Engineer: What is the target?

Analyst: A 4'-phosphopantetheinyl transferase domain-containing protein from Liquorilactobacillus. The site is a largely helical surface with a short loop, mixing greasy and acidic side chains. All structures and outcomes here are computed, not measured in an assay.

Engineer: The target sequence is MPLKVGVDLVTTARVKPLIDNQLAGFLQQFTANEQLEAAHCHDELLYFTERFAAKEAVLKSLNILIKREFFVEIETLNNGFGKPVPHISGSVKEIFTGKKLQQLDLSLSYENGFVIAIAVVN

The starting binder, a nanobody numbered sequentially, is QVQLQESGGGLVQAGGSLRLSCAASGHTSSTYVVGWFRQAPGKEREFVGAINTLIGATSYADSVKDRFTISRDNAKNTVYLEMNNLKPEDTAVYYCAARKGGLRLSRDPDEYDYWGQGTQVTVSS

Predicted complex (target, then binder):
Amino acid sequence: MPLKVGVDLVTTARVKPLIDNQLAGFLQQFTANEQLEAAHCHDELLYFTERFAAKEAVLKSLNILIKREFFVEIETLNNGFGKPVPHISGSVKEIFTGKKLQQLDLSLSYENGFVIAIAVVN
Amino acid sequence: QVQLQESGGGLVQAGGSLRLSCAASGHTSSTYVVGWFRQAPGKEREFVGAINTLIGATSYADSVKDRFTISRDNAKNTVYLEMNNLKPEDTAVYYCAARKGGLRLSRDPDEYDYWGQGTQVTVSS
Repeated sequence: MPLKVGVDLVTTARVKPLIDNQLAGFLQQFTANEQLEAAHCHDELLYFTERFAAKEAVLKSLNILIKREFFVEIETLNNGFGKPVPHISGSVKEIFTGKKLQQLDLSLSYENGFVIAIAVVN
Repeated sequence: QVQLQESGGGLVQAGGSLRLSCAASGHTSSTYVVGWFRQAPGKEREFVGAINTLIGATSYADSVKDRFTISRDNAKNTVYLEMNNLKPEDTAVYYCAARKGGLRLSRDPDEYDYWGQGTQVTVSS
């Protein structure tokens, strides 16, 4: 069974003006649960940068045209151990199951203002 | 350039209730987090609670949880602190503060950019 991979690289510098100046519009890309998690986290700039990169990586792994309405359908929340866990819903979920995919996993890394997100599906 | 004005303080008997208001004016378009702090004589300013006015998320200090409620009226640019079952230990000057940018409900007064002048709350036994 072939693996599919999506990767995205996003700087915190690109996200910061969205948080500082365009927050209400930017938040439309995130679920209510992600927004609540961001409100209580230690580093909201990193949090938003990671979740934005995660949404892009997941969509790239599915090899579909990226549309803004898909972003809210890709939710990444921390589990009880602080591990980011992705969940998909709506149209993205329908595409995922229609491609006969069964597993989605995500890894995030951050250094020096750069976030990399890697999504793996099979 | 955000200006904050607290109102609604006063003298109340233990077990009573007060509602404080924090009215914001000026350039408020990027200040979504409003915090309440209080300071008793001779003590450090302490966190009471905070609200994100964009999404409605709240956080409270353990000492006031279940007795205090923070709410908002975005049309009036006003945040409220509803204080119930007041105790003499709640006696303090209460300040509202606003944080520029973001959603994060900070408990650290140093992260707040704008401060009101304070309103006195006195709880008699």

Each step mutates the incumbent, the best binder so far. The first pairs A57M in CDR2 with L103I in CDR3. Ala57 grazes target Leu36, Ala39 and His40, while Leu103 lies against target Leu23, Leu27, Gln35, Ala39 and Phe48. Which direction does predicted binding move?

Analyst: Sharply downward. Met57 presses on Ala39 and His40, Ile103 loses both leucines, and binder Leu54 and Ile55 shed contacts. The longer methionine may push CDR2 away, but neither mutation is isolated.

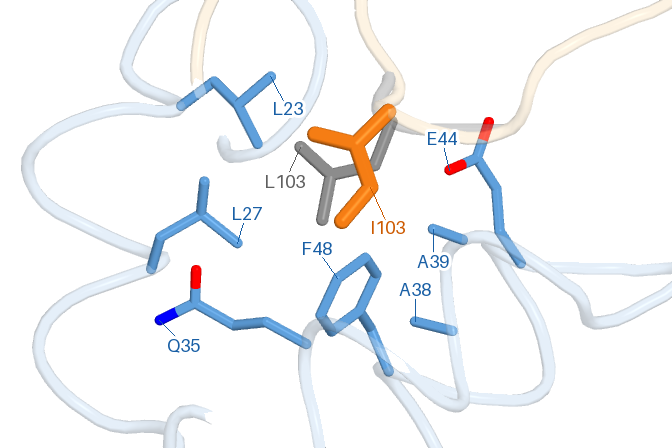
L103I among target Leu23, Leu27, Gln35, Ala39 and Phe48, with the old side chain gray, the new one orange and target residues blue. Dashes in these pictures mark polar contacts in a single prediction; the description keeps to bonds found in a majority of the models.

Engineer: Next come G102E and L105F in CDR3. Gly102 skims target Ile19, Leu23 and Glu44. Leu105 touches target Ala39 and His40, and pairs backbones with Ala39. What is the predicted consequence?

Analyst: Binding becomes much weaker, with no reliable placement of the binder. A carboxylate near Glu44 could be repelled, or the phenyl ring may not fit.

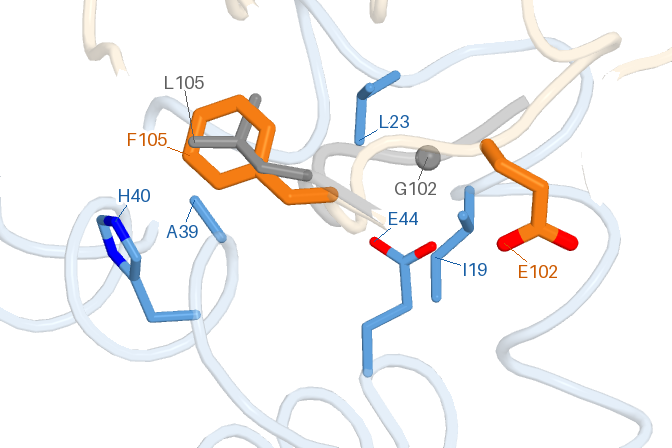
G102E and L105F, overlaid on the earlier pose, near target Ile19, Ala39, His40 and Glu44.

Engineer: A57Q and G102S put polar groups at two small residues that only brush the target. Gain, loss or no change?

Analyst: A large predicted loss, and the binding mode is uncertain. Either position may lack room for more atoms.

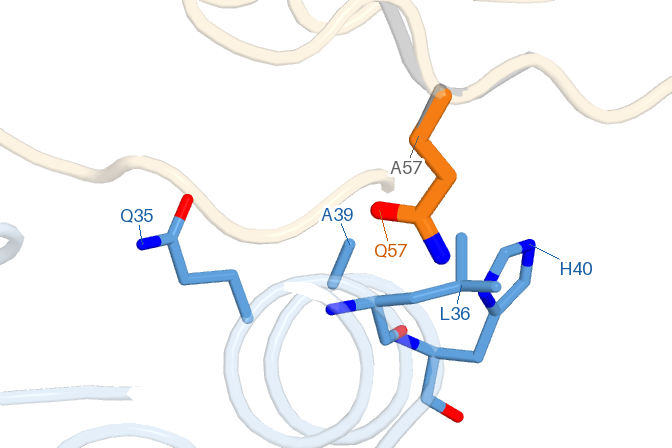
A57Q, overlaid on the earlier pose, beside target Leu36, Ala39 and His40.

Engineer: S30R changes a CDR1 serine just reaching target Asp20, and G102F puts a ring at the glycine beside target Ile19. Do they strengthen or weaken the modelled complex?

Analyst: They weaken it greatly, leaving no dependable pose. Three different replacements of Gly102 now accompany large losses, suggesting tight space or a need for glycine's flexibility, though each has a partner mutation.

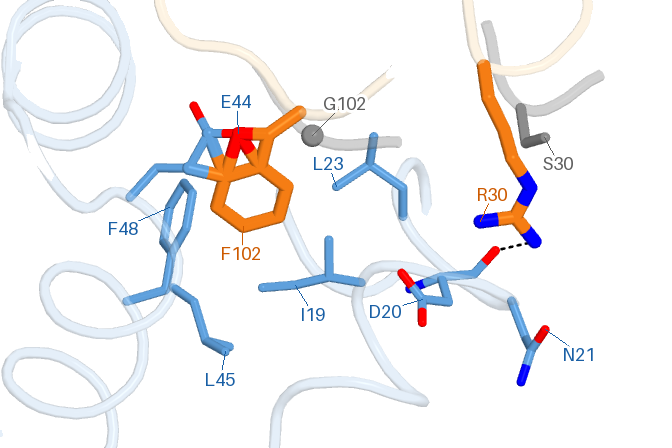
G102F and S30R near target Ile19, Asp20, Asn21 and Leu23.

Engineer: G101H changes the neighboring CDR3 glycine, which has no steady target contact. Which way does the prediction move?

Analyst: Upward, so G101H is carried forward. His101 rests on target Asp20 and hydrogen-bonds to its backbone, although binder Leu54 loses target Leu23. The new polar anchor probably explains the gain.

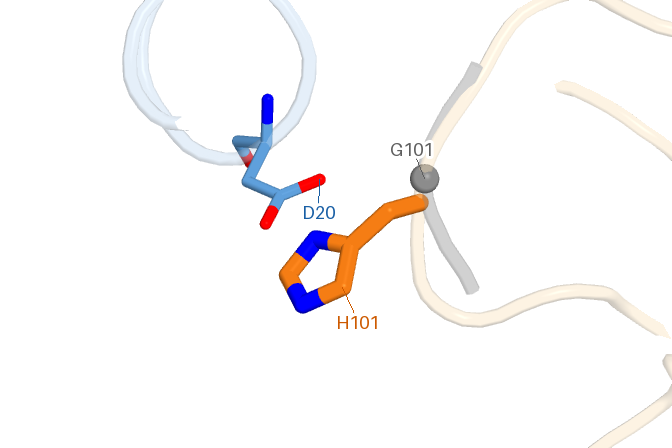
G101H beside target Asp20.

Engineer: Now L103I alone. Leu103 currently touches target Leu27, Gln35, Ala39 and Phe48, with a backbone hydrogen bond to Glu44. What follows for predicted binding?

Analyst: It is essentially unchanged, and the incumbent stays. Ile103 keeps those contacts and adds packing on Ala38 and Glu44, so the patch seems to accept either isomer. That casts suspicion on A57M in the first step.

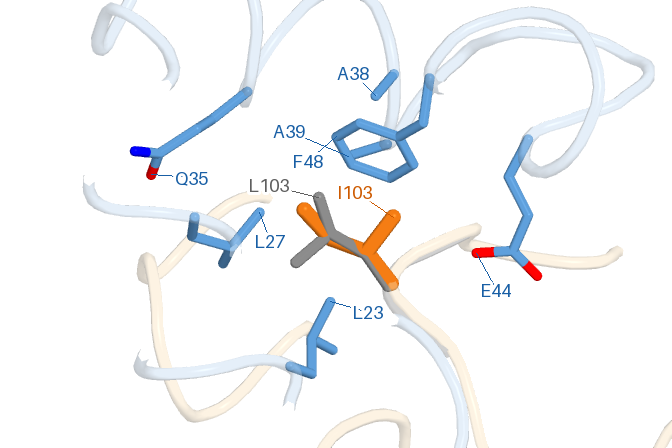
L103I against target Leu27, Gln35, Ala38, Ala39, Glu44 and Phe48.

Engineer: I55V shortens a CDR2 residue resting on target Gln35. Gain, loss or no change?

Analyst: A predicted loss. Val55 keeps Gln35 and adds Leu36, but binder Leu54 leaves target Ala24 and Leu27, and Leu103 leaves target Ala39. Isoleucine's extra carbon may keep its neighbors seated.

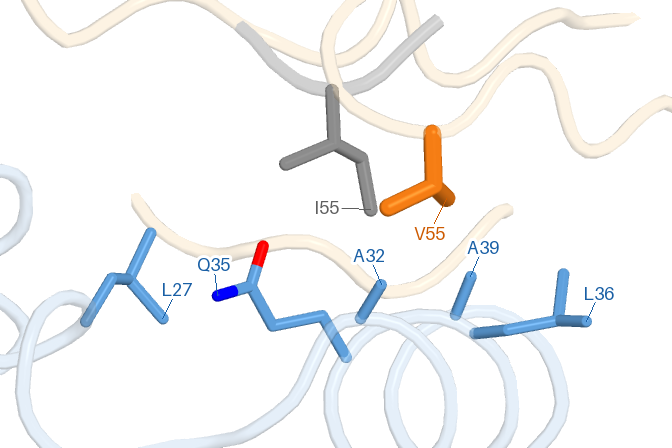
I55V near target Gln35 and Leu36.

Engineer: Y32N, R104S and L105F come together. In CDR1, Tyr32 contacts target Leu23. In CDR3, Arg104 lies along target Cys41, His42 and Glu44, and Leu105 holds target Ala39. Is the complex strengthened or weakened?

Analyst: Greatly weakened in the prediction, with no trustworthy pose. Removing a ring and a long cationic chain could cost packing, and Phe105 is again a suspect.

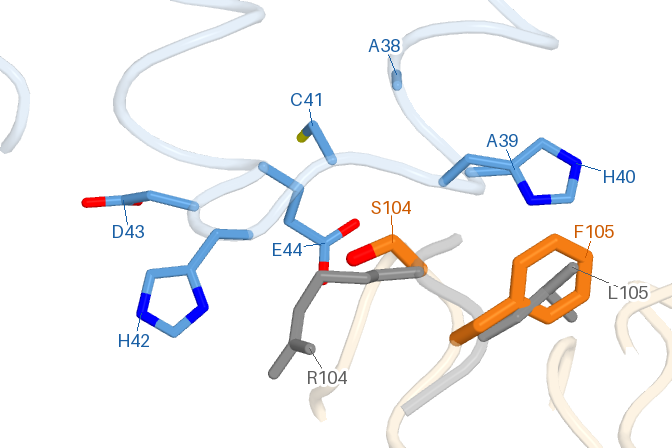
R104S and L105F, overlaid on the earlier pose, along target Ala39, Cys41, His42 and Glu44.

Engineer: Consider A57S, L103K and R104K. Ala57 sits at the edge of target His40, Leu103 on the patch around target Phe48, and Arg104 on target Glu44. Where does predicted binding go?

Analyst: Far downward, and the binder's position is unresolved. Burying lysine's charge in a greasy patch is a plausible cause, though the three effects cannot be separated.

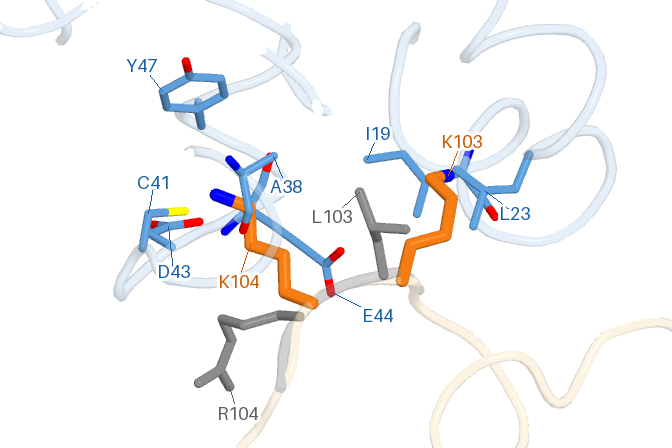
L103K and R104K, overlaid on the earlier pose, near target Leu23, Cys41 and Glu44.

Engineer: Y32H changes the ring on target Leu23, and L103I revisits the leucine on target Leu27 and Phe48. What consequence do they have?

Analyst: Predicted binding becomes stronger, and both are kept. His32 still touches Leu23, binder Leu54 regains it, and Ile103 packs as it did alone. Since L103I alone is neutral, Y32H probably contributes, perhaps because its smaller ring lets Leu54 settle.

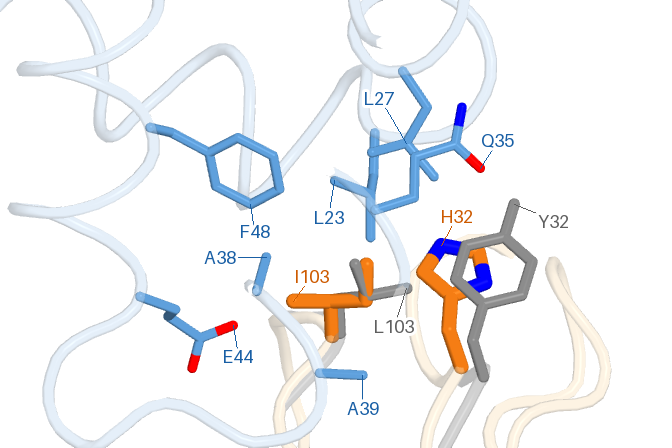
Y32H and L103I with target Leu23, Leu27, Gln35 and Phe48.

Engineer: Now S30K, N52A and R99K. Ser30 grazes target Asp20, Asn52 in CDR2 has no consistent target contact, and Arg99 in CDR3 forms a salt bridge with target Glu44. Gain, loss or no change?

Analyst: A predicted gain, and all three join the incumbent. Lys30 hydrogen-bonds to target Asn21, Ala52 stays out of contact, and Lys99 gives up the bridge. Ile103 trades packing on target Ala38 and Glu44 for Leu23. No single mutation earns the credit, but the bridge appears dispensable here.

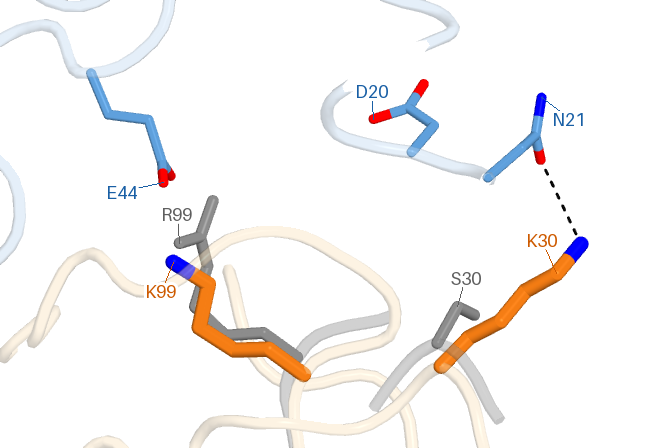
S30K and R99K near target Asp20, Asn21 and Glu44.

Engineer: G102P, I103L and L105S alter the CDR3 stretch touching target Leu23, Ala39 and Glu44. Do they strengthen or weaken the complex?

Analyst: They are predicted to weaken it severely, and no convincing pose emerges. Leucine has served at 103 before, so proline's rigid backbone or the loss of Leu105's greasy side chain seems likelier to blame.

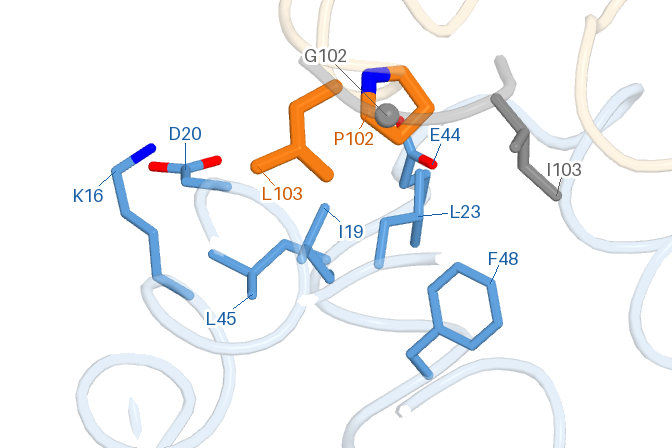
G102P and I103L, overlaid on the earlier pose, near target Ile19, Leu23, Glu44 and Phe48.

Engineer: H101N replaces the histidine bonded to the backbone of target Asp20. Which direction does the prediction take?

Analyst: It stays about flat, so His101 remains. Asn101 also touches and hydrogen-bonds to Asp20, though Lys30's bond to target Asn21 disappears. Either polar side chain seems able to serve as this anchor.

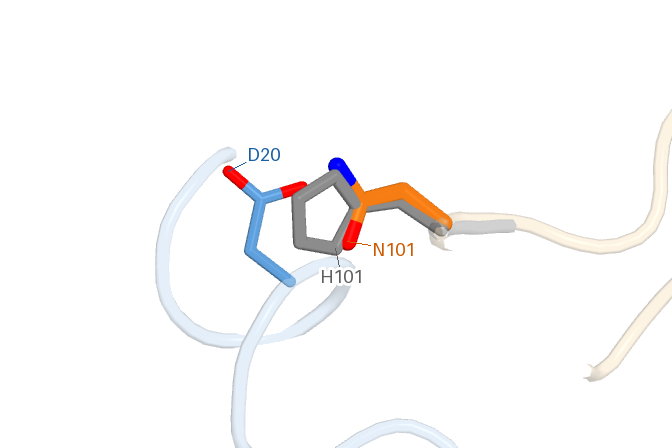
H101N beside target Asp20.

Engineer: Next are T58S and G102P. Thr58 in CDR2 makes a backbone hydrogen bond with target His40, and Gly102 skims target Ile19, Leu23 and Glu44. What is the consequence?

Analyst: Predicted binding becomes much weaker. Ser58 loses the bond. Pro102 presses on Ile19 and Glu44, while binder Ile103 loses target Leu23 and Leu54 loses target Ala24. Proline may distort the loop, but T58S could share the blame.

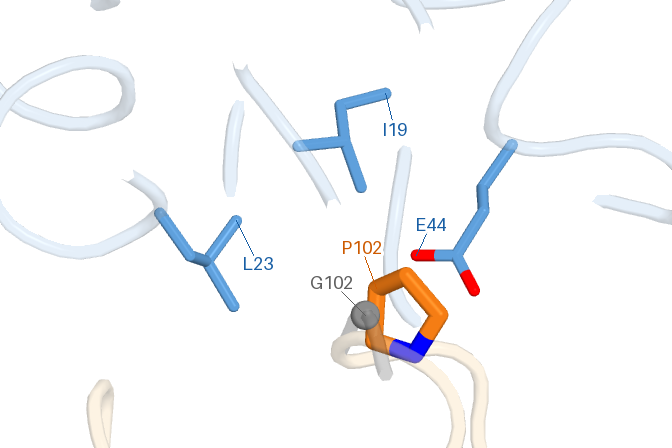
G102P near target Ile19, Leu23 and Glu44.

Engineer: L54F and I55S change the CDR2 pair: Leu54 covers target Leu23, Ala24 and Leu27, and Ile55 meets target Gln35. Gain, loss or no change?

Analyst: A large predicted loss, without a credible pose. Serine trims position 55 further than the unfavorable valine, and phenylalanine may crowd the helix.

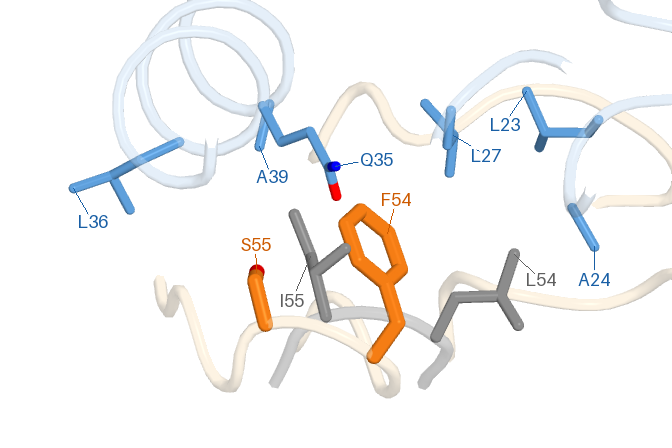
L54F and I55S facing target Leu23, Ala24, Leu27 and Gln35.

Engineer: Take K30G, R104K and L105I. Lys30 bonds to target Asn21, Arg104 holds target Glu44, and Leu105 lies on target Ala39 and His40. Is the modelled complex strengthened or weakened?

Analyst: Neither, and the incumbent stays. Gly30 loses contact and Ile105 loses its packing, but Lys104 adds target His42, and the backbone bonds to Glu44 and Ala39 survive. Those bonds may matter more than the exact side chains.

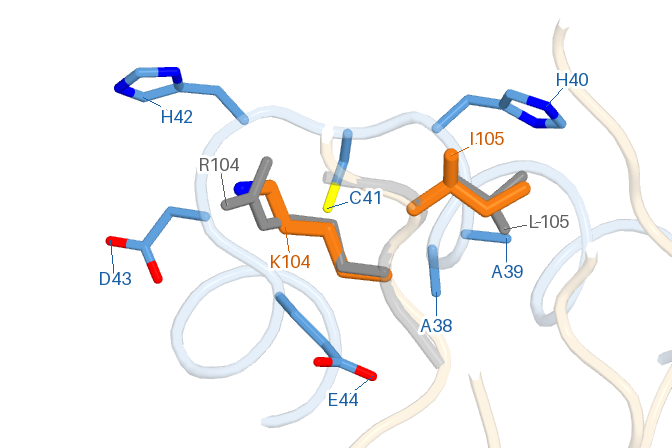
R104K and L105I along target Ala39, His40, His42 and Glu44.

Engineer: I103N replaces the isoleucine against target Leu23, Leu27, Gln35, Ala39 and Phe48. Which way does predicted binding move?

Analyst: Steeply downward. Asn103 retains the backbone bond to target Glu44 but none of the packing. An amide of similar size apparently cannot replace hydrocarbon in this patch.

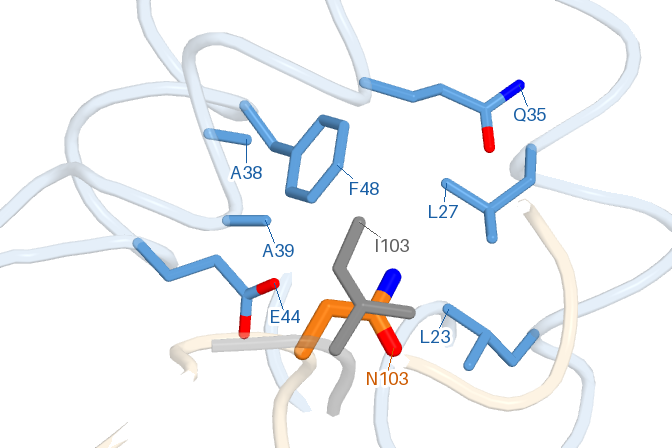
I103N facing target Leu23, Leu27, Gln35, Ala39 and Phe48.

Engineer: Which design is best overall?

Analyst: The one carrying S30K, Y32H, N52A, R99K, G101H and L103I. It is predicted to bind far better than the start, with a confidently modelled interface. Its sequence is QVQLQESGGGLVQAGGSLRLSCAASGHTSKTHVVGWFRQAPGKEREFVGAIATLIGATSYADSVKDRFTISRDNAKNTVYLEMNNLKPEDTAVYYCAAKKHGIRLSRDPDEYDYWGQGTQVTVSS

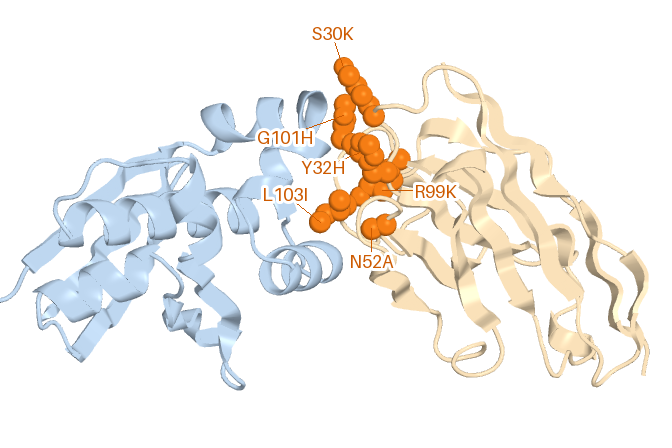
The final complex, with the target pale blue, the binder pale orange and side chains that differ from the start as orange spheres.

Engineer: What does this target want from a binder?

Analyst: The predictions favor isoleucine or leucine at binder position 103, against target Leu23, Leu27, Ala39 and Phe48, with Leu54 and Ile55 packing alongside and His32 on target Leu23. They favor histidine or asparagine at 101 for target Asp20, and backbone hydrogen bonds from binder residues 103 and 104 to target Glu44, 105 to Ala39, and 58 to His40. Arginine or lysine suits 104, and leucine or isoleucine suits 105, while the side chain at 30 seems optional.

They disfavor a polar residue at 103 and a shorter one at 55. Replacing Gly102 or Ala57, or putting phenylalanine at 105, also looks risky, although those mutations only ever appear alongside others.